# Nanobody design against Sentrin-specific protease 1

Target, Sentrin-specific protease 1 from *Schizaphis graminum*: MKNVFAYDKLIIPTLLKGNHWTFTAVNIKSRSITLYDSLKSSFYEDQIHLLVEFLNEAYNKYEKPDVEQKLQWILNFGDSPLQYNTYDCGVFTCTNAKHVLLEKPLYYTQEDAPLLRHRITYEVLHNILLPTPDSP

Starting nanobody (both chains numbered sequentially): EVQLLESGGGLVQPGGSLRLSCAASGRITAGDDMAWFRQAPGKERELVSEIDSDGNINYADSVKGRFTISRDNSKNTLYLQMNSLKPEDTAVYYCNAAVTGPLYTWIYWGQGTLVTVSS

Predicted complex (target, then binder):
């Protein structure tokens, strides 16, 4: 296992309750964890607890502080567009992750999901990333 | 589900008054730190006033003596009484809460309420 504290950010696809994809971003320097959940579900606590325990264990294992540390992580919700159906969470998750990594705003809606699905399909088939606008 | 819902914004003349409310629900309790922030067009979001779990209160220098933060624990509601309003107070006002646990702190934001001070 690599030292995750050597990176600036971690991007973690997260499956809540076995049936809902979400995206979690960890900013290592700021000790912040941002959840991007298109349904604003309430089933994330177990996954967050495990993630925080993992991060604290990794810090003590690889950074080797003189005294074992429990880092205080700051958790918040990212500004994900809302999903109004039961089947587009993958589209929202992929789009959210792409925009966060490229530092682009999340200016899209449920109405854009069919187009975004086609764009994601094209990107996967051709192993490329299509341009993302800075504004609507 | 935890929510912060602001209300009480609107259009007011210079020198006027408004009272903002922030209704909290879910796990936000009297023991949590709560605050008001504001963001004027083209500016960064800034702290206006805060009240901690012990009841200690802080104000930004620009609002001292004009604004009063308070909390009604029985209604789980935060208030901001804004008097002697100036055009510089025009902004979207946001309610904020921090819920601190042993391993992490959750940060919650409301959607904001617009305050416009104009003749």
């Amino acid at each position: 296992m690599k030292n995750v504290f050597a990176y600036d950010k971690l991007i973690i696809p997260t499956l809540l309750k076995g049936n809902h994809w979400t995206f979690t971003a960890v900013n290592i320097k700021s000790r912040s964890i941002t959840l991007y959940d298109s349904l604003k579900s309430s089933f994330y606590e177990d996954q967050i607890h495990l993630l925080v325990e993992f991060l604290n264990e990794a810090y003590n294992k690889y950074e080797k502080p003189d005294v074992e540390q429990k880092l205080q992580w700051i958790l918040n919700f990212g500004d994900s567009p809302l999903q109004y159906n039961t089947y587009d969470c993958g589209v929202f998750t992929c789009t959210n992750a792409k925009h966060v990594l490229l530092e682009k705003p999340l200016y899209y809606t449920q109405e854009d999901a069919p187009l975004l699905r086609h764009r994601i399909t094209y990107e996967v088939l051709h192993n490329i990333l299509l341009p993302t606008p800075d504004s609507p | 589900e935890v929510q912060l819902l602001e209300s009480g914004g609107g259009l007011v003349q210079p020198g006027g008054s408004l009272r903002l409310s922030c209704a909290a629900s879910g796990r936000i309790t009297a023991g949590d730190d709560m605050a008001w922030f504001r963001q004027a067009p083209g500016k960064e979001r800034e702290l206006v006033s805060e009240i901690d779990s012990d009841g200690n209160i802080n104000y930004a220098d620009s609002v001292k003596g004009r604004f009063t933060i308070s909390r009604d624990n029985s209604k789980n509601t935060l208030y901001l009484q804004m008097n002697s309003l100036k055009p510089e107070d025009t902004a979207v006002y946001y309610c904020n809460a921090a819920v601190t646990g042993p391993l992490y702190t959750w940060i919650y934001w409301g959607q904001g309420t617009l305050v416009t001070v104009s003749s």

All structures and binding outcomes here came from computation, and none was measured.

## L103E/T105H/W106V

The first candidate changed three CDR3 residues. Leu103 had rested against the target's helical His49. Thr105 had touched target Ile74, hydrogen-bonded to Gln72 and paired backbones with Trp73 and Leu75. Trp106 had spread across target Leu35, Tyr44, Leu75, Asn76 and Phe77.

The candidate ranked better than the start and became the incumbent. Glu103 stayed against His49 and added a hydrogen bond to it, despite lying near the target's like-charged Glu53. His105 kept the hydrogen bonds but left Ile74, and Val106 touched only Leu75 and Phe77. The new polar contact or the reduced bulk may have helped, but this comparison could not separate them.

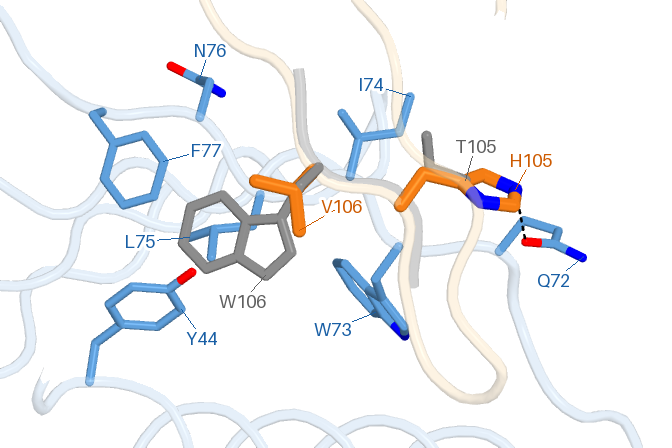
W106V and T105H near target Tyr44 and Gln72 through Phe77, with old side chains gray, new ones orange and target residues blue. Each close-up shows one of several predicted models, with close polar atoms joined by dashes; the text counts only contacts that most of the models share.

## Y104M

Tyr104 in CDR3 lay against Ile48 and Val52 of the target's helix, as well as its Trp73 and Leu75. Methionine here was a predicted loss. It kept Ile48, Trp73 and Leu75 but let go of Val52, which the binder's Glu103 now touched. A flexible chain probably filled this hydrophobic site less well than a broad, rigid ring.

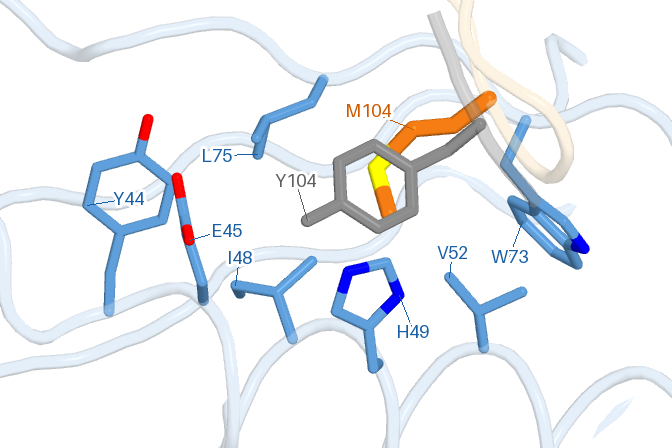
Y104M among target Ile48, Val52, Trp73 and Leu75.

## A98L

Ala98, near the start of CDR3, had no stable contact with the target. The leucine candidate was predicted to bind better and became the incumbent. Leu98 made no lasting contact either, so the interface did not explain the gain. The larger side chain may have supported the loop from within the nanobody.

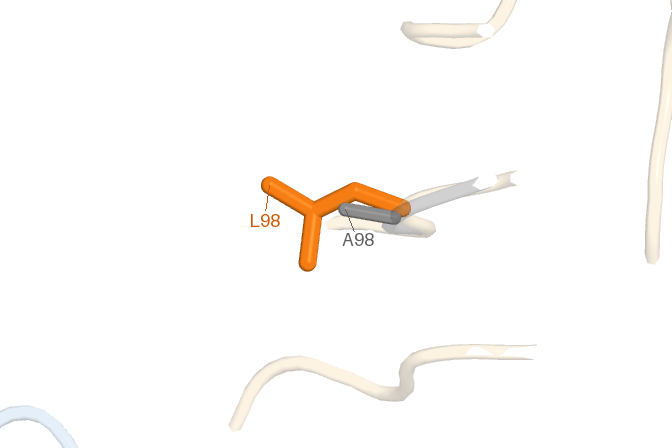
A98L, with no target residue close enough to draw.

## R27L/P102R/Y104V

Arg27 in CDR1 formed a salt bridge with target Glu45, Pro102 in CDR3 made a backbone hydrogen bond to target Lys70, and Tyr104 occupied the hydrophobic site. Replacing all three was expected to hurt badly. Leu27 and Arg102 held no persistent contacts, and Val104 reached only Trp73. Leucine cannot form a salt bridge and valine is much shorter than tyrosine, so several losses probably added up.

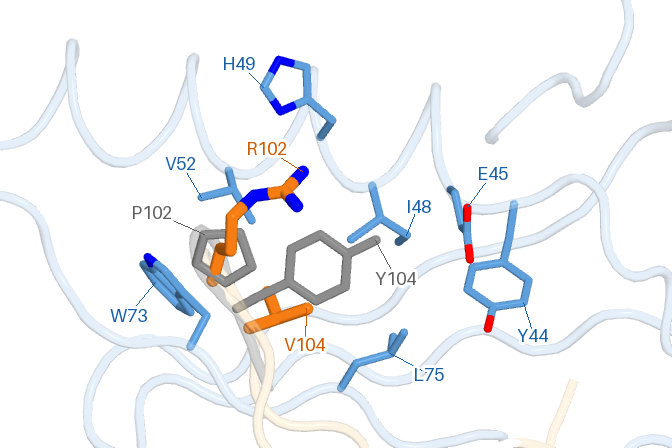
Y104V and P102R, with target residues including Ile48, Val52, Trp73 and Leu75.

## Y108T

Tyr108 in CDR3 leaned on Phe77 of the target's strand. With threonine there, the candidate ranked worse than the incumbent. Thr108 had no reliable target contact, suggesting that a small polar side chain could not replace the meeting of aromatic rings.

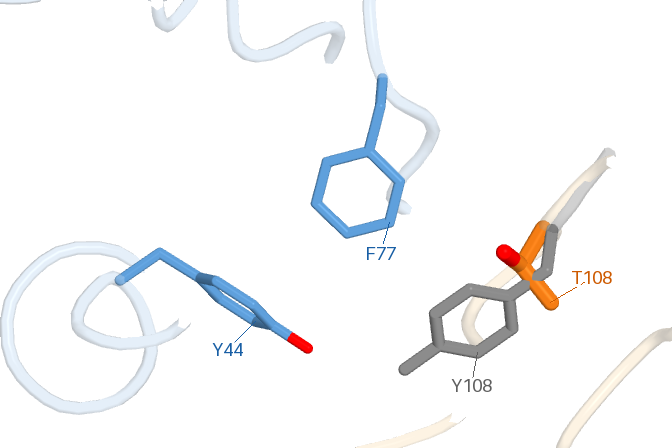
Y108T beside target Tyr44 and Phe77.

## R27S/Y104T/Y108P

These mutations replaced the arginine paired with target Glu45, the tyrosine in the hydrophobic site and the tyrosine against target Phe77. The predicted loss was large, and the nanobody could not be placed on the target with confidence. Removing a charge and both rings plausibly left too little to anchor it, though the share of each was unknown.

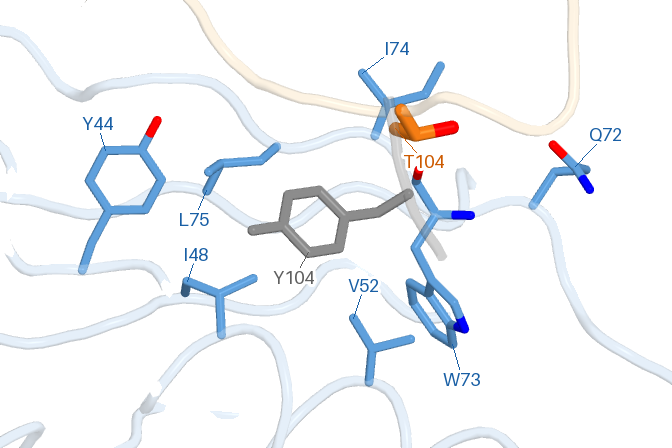
Y104T laid onto the earlier design's pose, near target Ile48, Val52, Trp73 and Leu75.

## V106W

Val106 sat against target Leu75 and Phe77, and this mutation restored the starting tryptophan alone. The candidate was expected to be a much weaker binder, even though Trp106 kept those contacts and also reached Leu35 and Asn76. Touching more of the target was evidently not enough; the bulky ring may have strained the fit of the loop. This supported a role for W106V in the first candidate's gain.

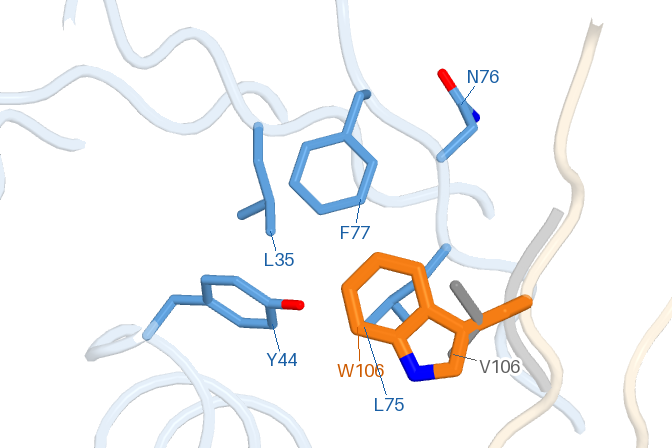
V106W among target Leu35, Tyr44, Leu75, Asn76 and Phe77.

## E103W/H105W/I107L

Glu103 hydrogen-bonded to target His49, and His105 to Gln72 and the backbone of Trp73 and Leu75. Ile107, also in CDR3, touched target Ile74 and paired backbones with Leu75. The triple mutant ranked far worse, with no dependable binding pose. Two tryptophans may have crowded the loop and disturbed its hydrogen bonds, but no mutation could be singled out.

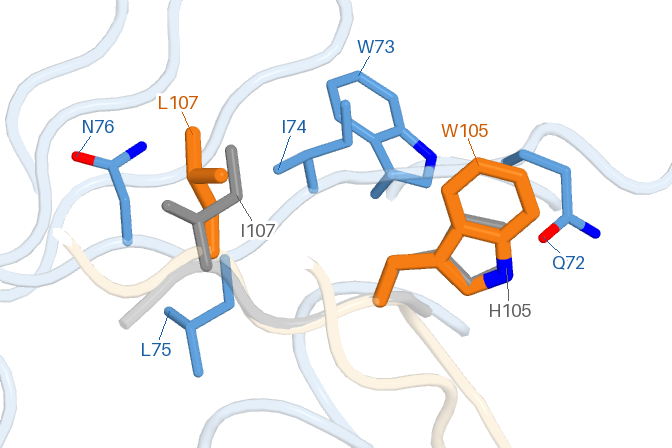
H105W and I107L along target Gln72 through Asn76.

## Y104Q

This candidate put glutamine in place of the ring lying against target Ile48, Val52, Trp73 and Leu75. It was predicted to bind far worse, and its position on the target became uncertain. A polar amide probably suited these greasy neighbors poorly, which would explain why it fared worse than the nonpolar methionine.

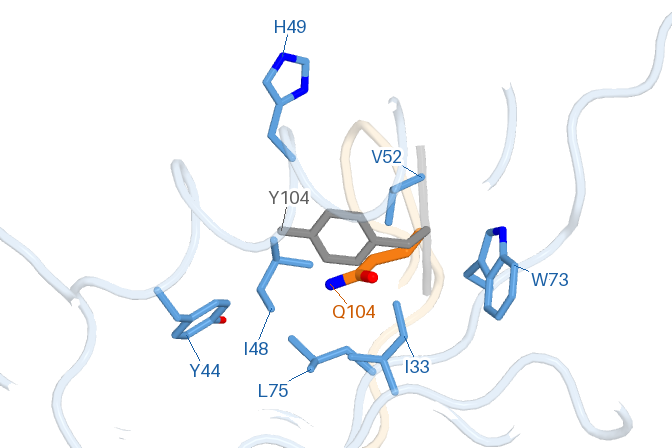
Y104Q laid onto the earlier design's pose, among target Ile48, Val52, Trp73 and Leu75.

## V106L

Leucine added one carbon to the valine that touched target Leu75 and Phe77. The mutation was expected to hurt. Leu106 retained both contacts and extended to Tyr44, so again a wider reach brought no benefit. With leucine worse and tryptophan far worse, the position seemed to prefer a compact side chain. Valine's branching near the backbone also suits the extended shape needed to pair with a strand.

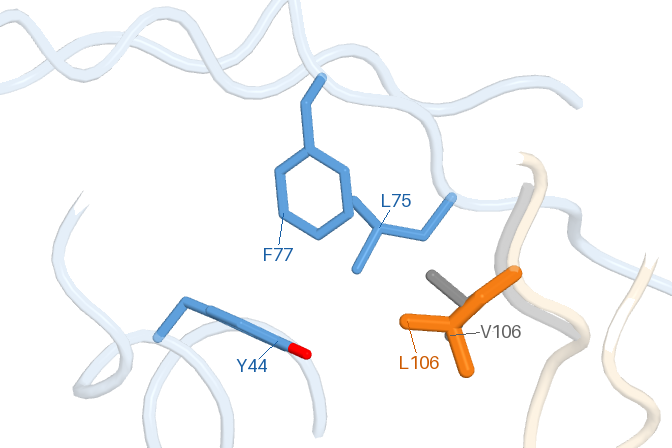
V106L next to target Tyr44, Leu75 and Phe77.

## Y104T/V106Y/Y108W

Tyr104 filled the hydrophobic site, Val106 met target Leu75 and Phe77, and Tyr108 also met Phe77. Changing them together brought a large predicted loss and left the binding geometry unresolved. Losing the ring at 104 and enlarging 106 had each been unfavorable before and could account for this, so little was learned about tryptophan at 108.

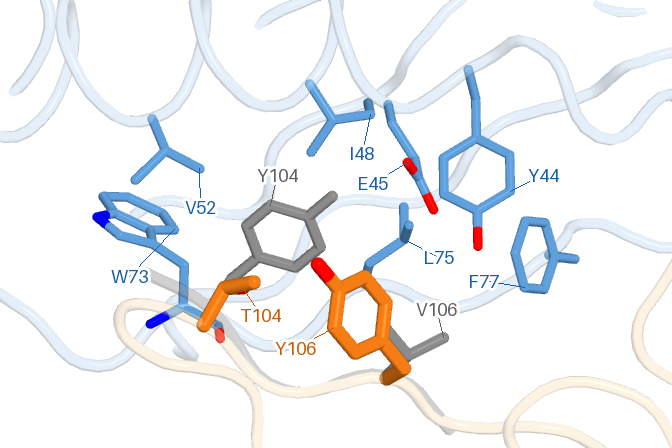
Y104T and V106Y laid onto the earlier design's pose, near target Ile48, Val52, Trp73, Leu75 and Phe77.

## I107V

Valine shortened the isoleucine that rested on target Ile74 and paired backbones with Leu75. The candidate ranked about level with the incumbent, which stayed in place. Val107 preserved both interactions, so isoleucine's extra carbon apparently contributed little.

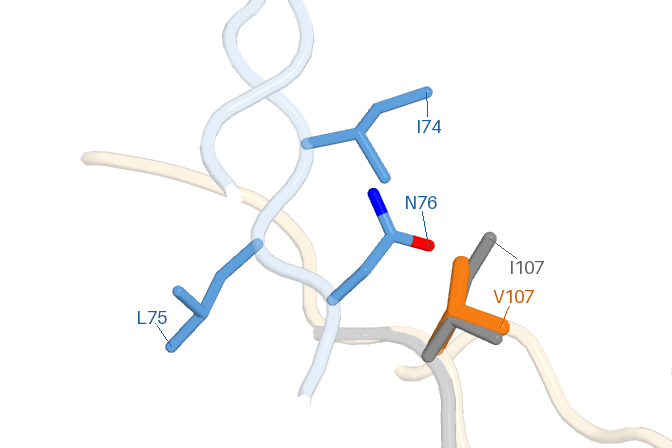
I107V beside target Ile74, Leu75 and Asn76.

## R27S/P102V/Y104R

The residues replaced here were Arg27, paired with target Glu45; Pro102, bonded through its backbone to target Lys70; and Tyr104, in the hydrophobic site. A much weaker binder was expected, and no trustworthy pose emerged. The salt bridge could no longer form, and arginine would have brought a charge among nonpolar residues. Either might have outweighed any effect of Val102.

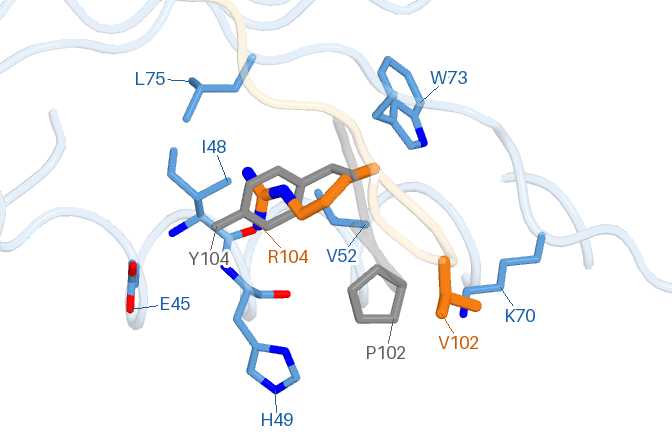
Y104R and P102V laid onto the earlier design's pose, near target Ile48, Val52, Lys70, Trp73 and Leu75.

## E103L/H105T/V106W

This candidate restored the starting residues while keeping Leu98. It replaced Glu103 and His105, hydrogen-bonded to target His49 and Gln72 respectively, and Val106, which touched Leu75 and Phe77. It ranked far below the incumbent and could not be positioned reliably. Trp106 alone had caused a large predicted loss, so the separate worth of Glu103 and His105 remained open.

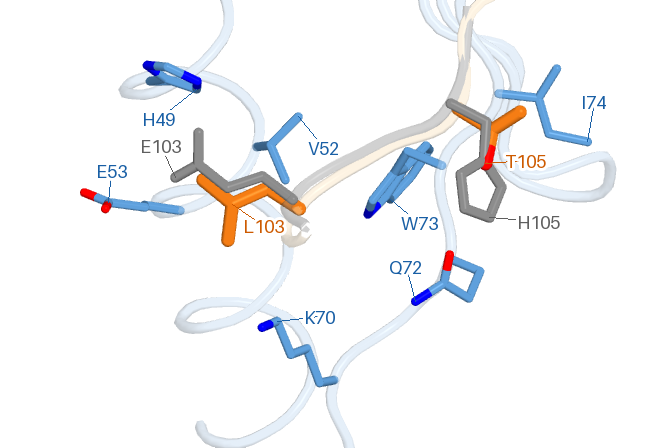
E103L and H105T near target His49, Glu53, Gln72, Trp73 and Ile74.

## P102W/Y104L/H105F

Pro102 bonded to target Lys70, Tyr104 lay between the target's helix and Trp73, and His105 bonded to Gln72, Trp73 and Leu75. These hydrophobic replacements were predicted to bind far worse, without a convincing pose. Leucine lacks tyrosine's reach, phenylalanine lacks histidine's polar atoms, and losing proline may have loosened the loop. Any of these could have contributed.

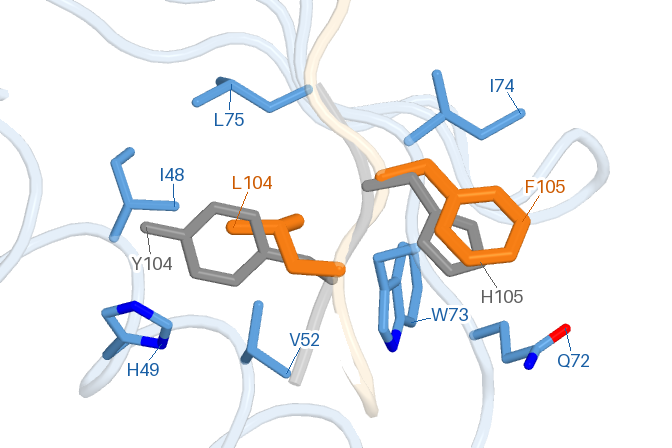
Y104L and H105F near target Ile48, Val52, Gln72, Trp73 and Leu75.

## Y104H/I107T/Y108F

Along with Tyr104 in the hydrophobic site, this candidate changed Ile107, against target Ile74, and Tyr108, against Phe77. The combination was expected to hurt severely, and the modelled placement was unreliable. The smaller, more polar ring of His104 was a likely cause given the other results at that position, although Thr107 and Phe108 were not tested separately.

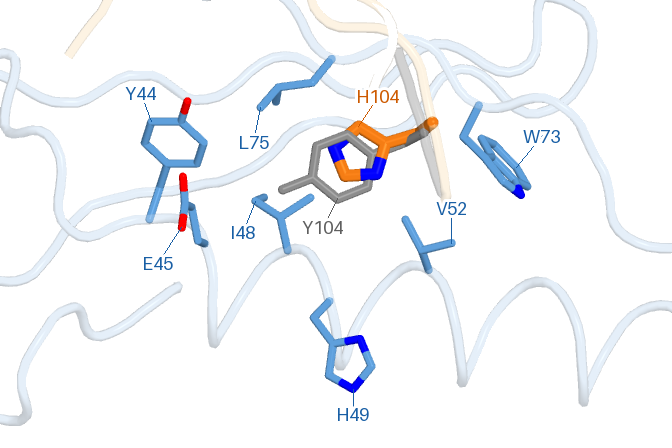
Y104H laid onto the earlier design's pose, among target Ile48, Val52, Trp73 and Leu75.

## H105V

His105 hydrogen-bonded to Gln72 in the target's loop and paired backbones with Trp73 and Leu75. Valine alone produced a large predicted loss, leaving no well-defined complex. Its side chain cannot hydrogen-bond, whereas both histidine and the starting threonine had bonded to Gln72. A polar group here may therefore have helped hold the backbones in register.

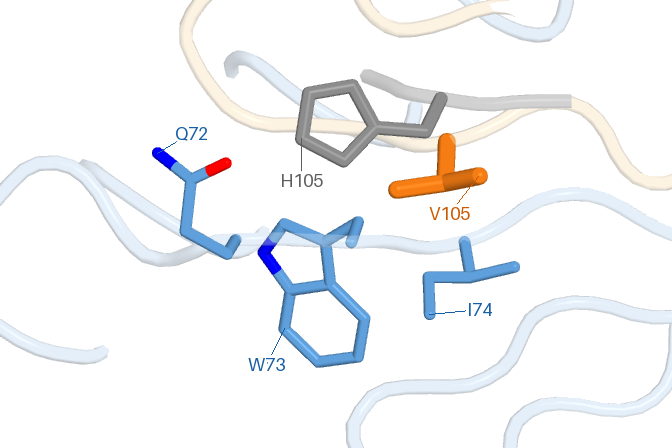
H105V laid onto the earlier design's pose, beside target Gln72, Trp73 and Ile74.

## I107Q

Glutamine replaced the isoleucine that touched target Ile74 and paired backbones with Leu75. This candidate was predicted to bind better and became the incumbent. Gln107 gave up Ile74, kept the backbone pairing and gained a hydrogen bond to target Asn76. The polar partner was probably worth more than the hydrophobic contact, which neither isoleucine nor valine had supplemented with such a bond.

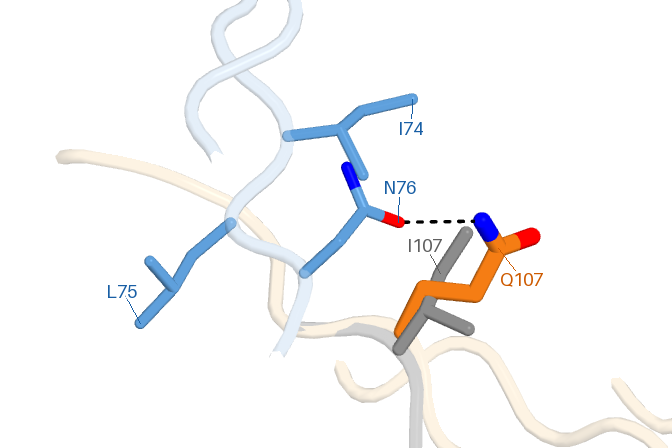
I107Q alongside target Ile74, Leu75 and Asn76.

## Final design

The best design carried A98L/L103E/T105H/W106V/I107Q. It ranked far better than the start, and its predicted interface was moderately confident.

Final sequence: EVQLLESGGGLVQPGGSLRLSCAASGRITAGDDMAWFRQAPGKERELVSEIDSDGNINYADSVKGRFTISRDNSKNTLYLQMNSLKPEDTAVYYCNALVTGPEYHVQYWGQGTLVTVSS

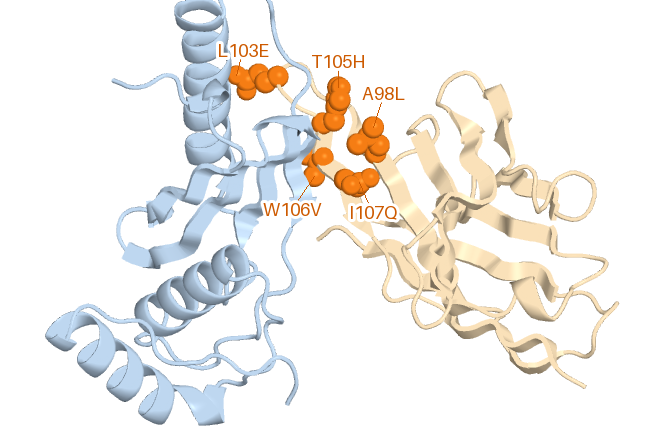
The whole final complex, with the target pale blue, the binder pale orange and side chains that differ from the start as orange spheres.

## What the predictions favored

The predictions favored a CDR3 that paired its backbone with target Trp73 and Leu75 through positions 105 and 107. Those positions did best with polar side chains: histidine at 105 for target Gln72, and glutamine at 107 for Asn76. Between them, 106 preferred a compact valine against target Leu75 and Phe77.

Tyrosine at 104 appeared central, covering target Ile48, Val52, Trp73 and Leu75, and every candidate that replaced it ranked worse. Tyrosine at 108 supplied a useful ring against Phe77, and leucine at 98 was expected to help without a steady target contact. The best design also retained Arg27 with target Glu45, Pro102 with Lys70 and Glu103 with His49, though none of these positions was changed alone.

The predictions argued against smaller or more polar replacements at 104, valine at 105, extra bulk at 106 and a small polar residue at 108, even where a mutation reached more of the target.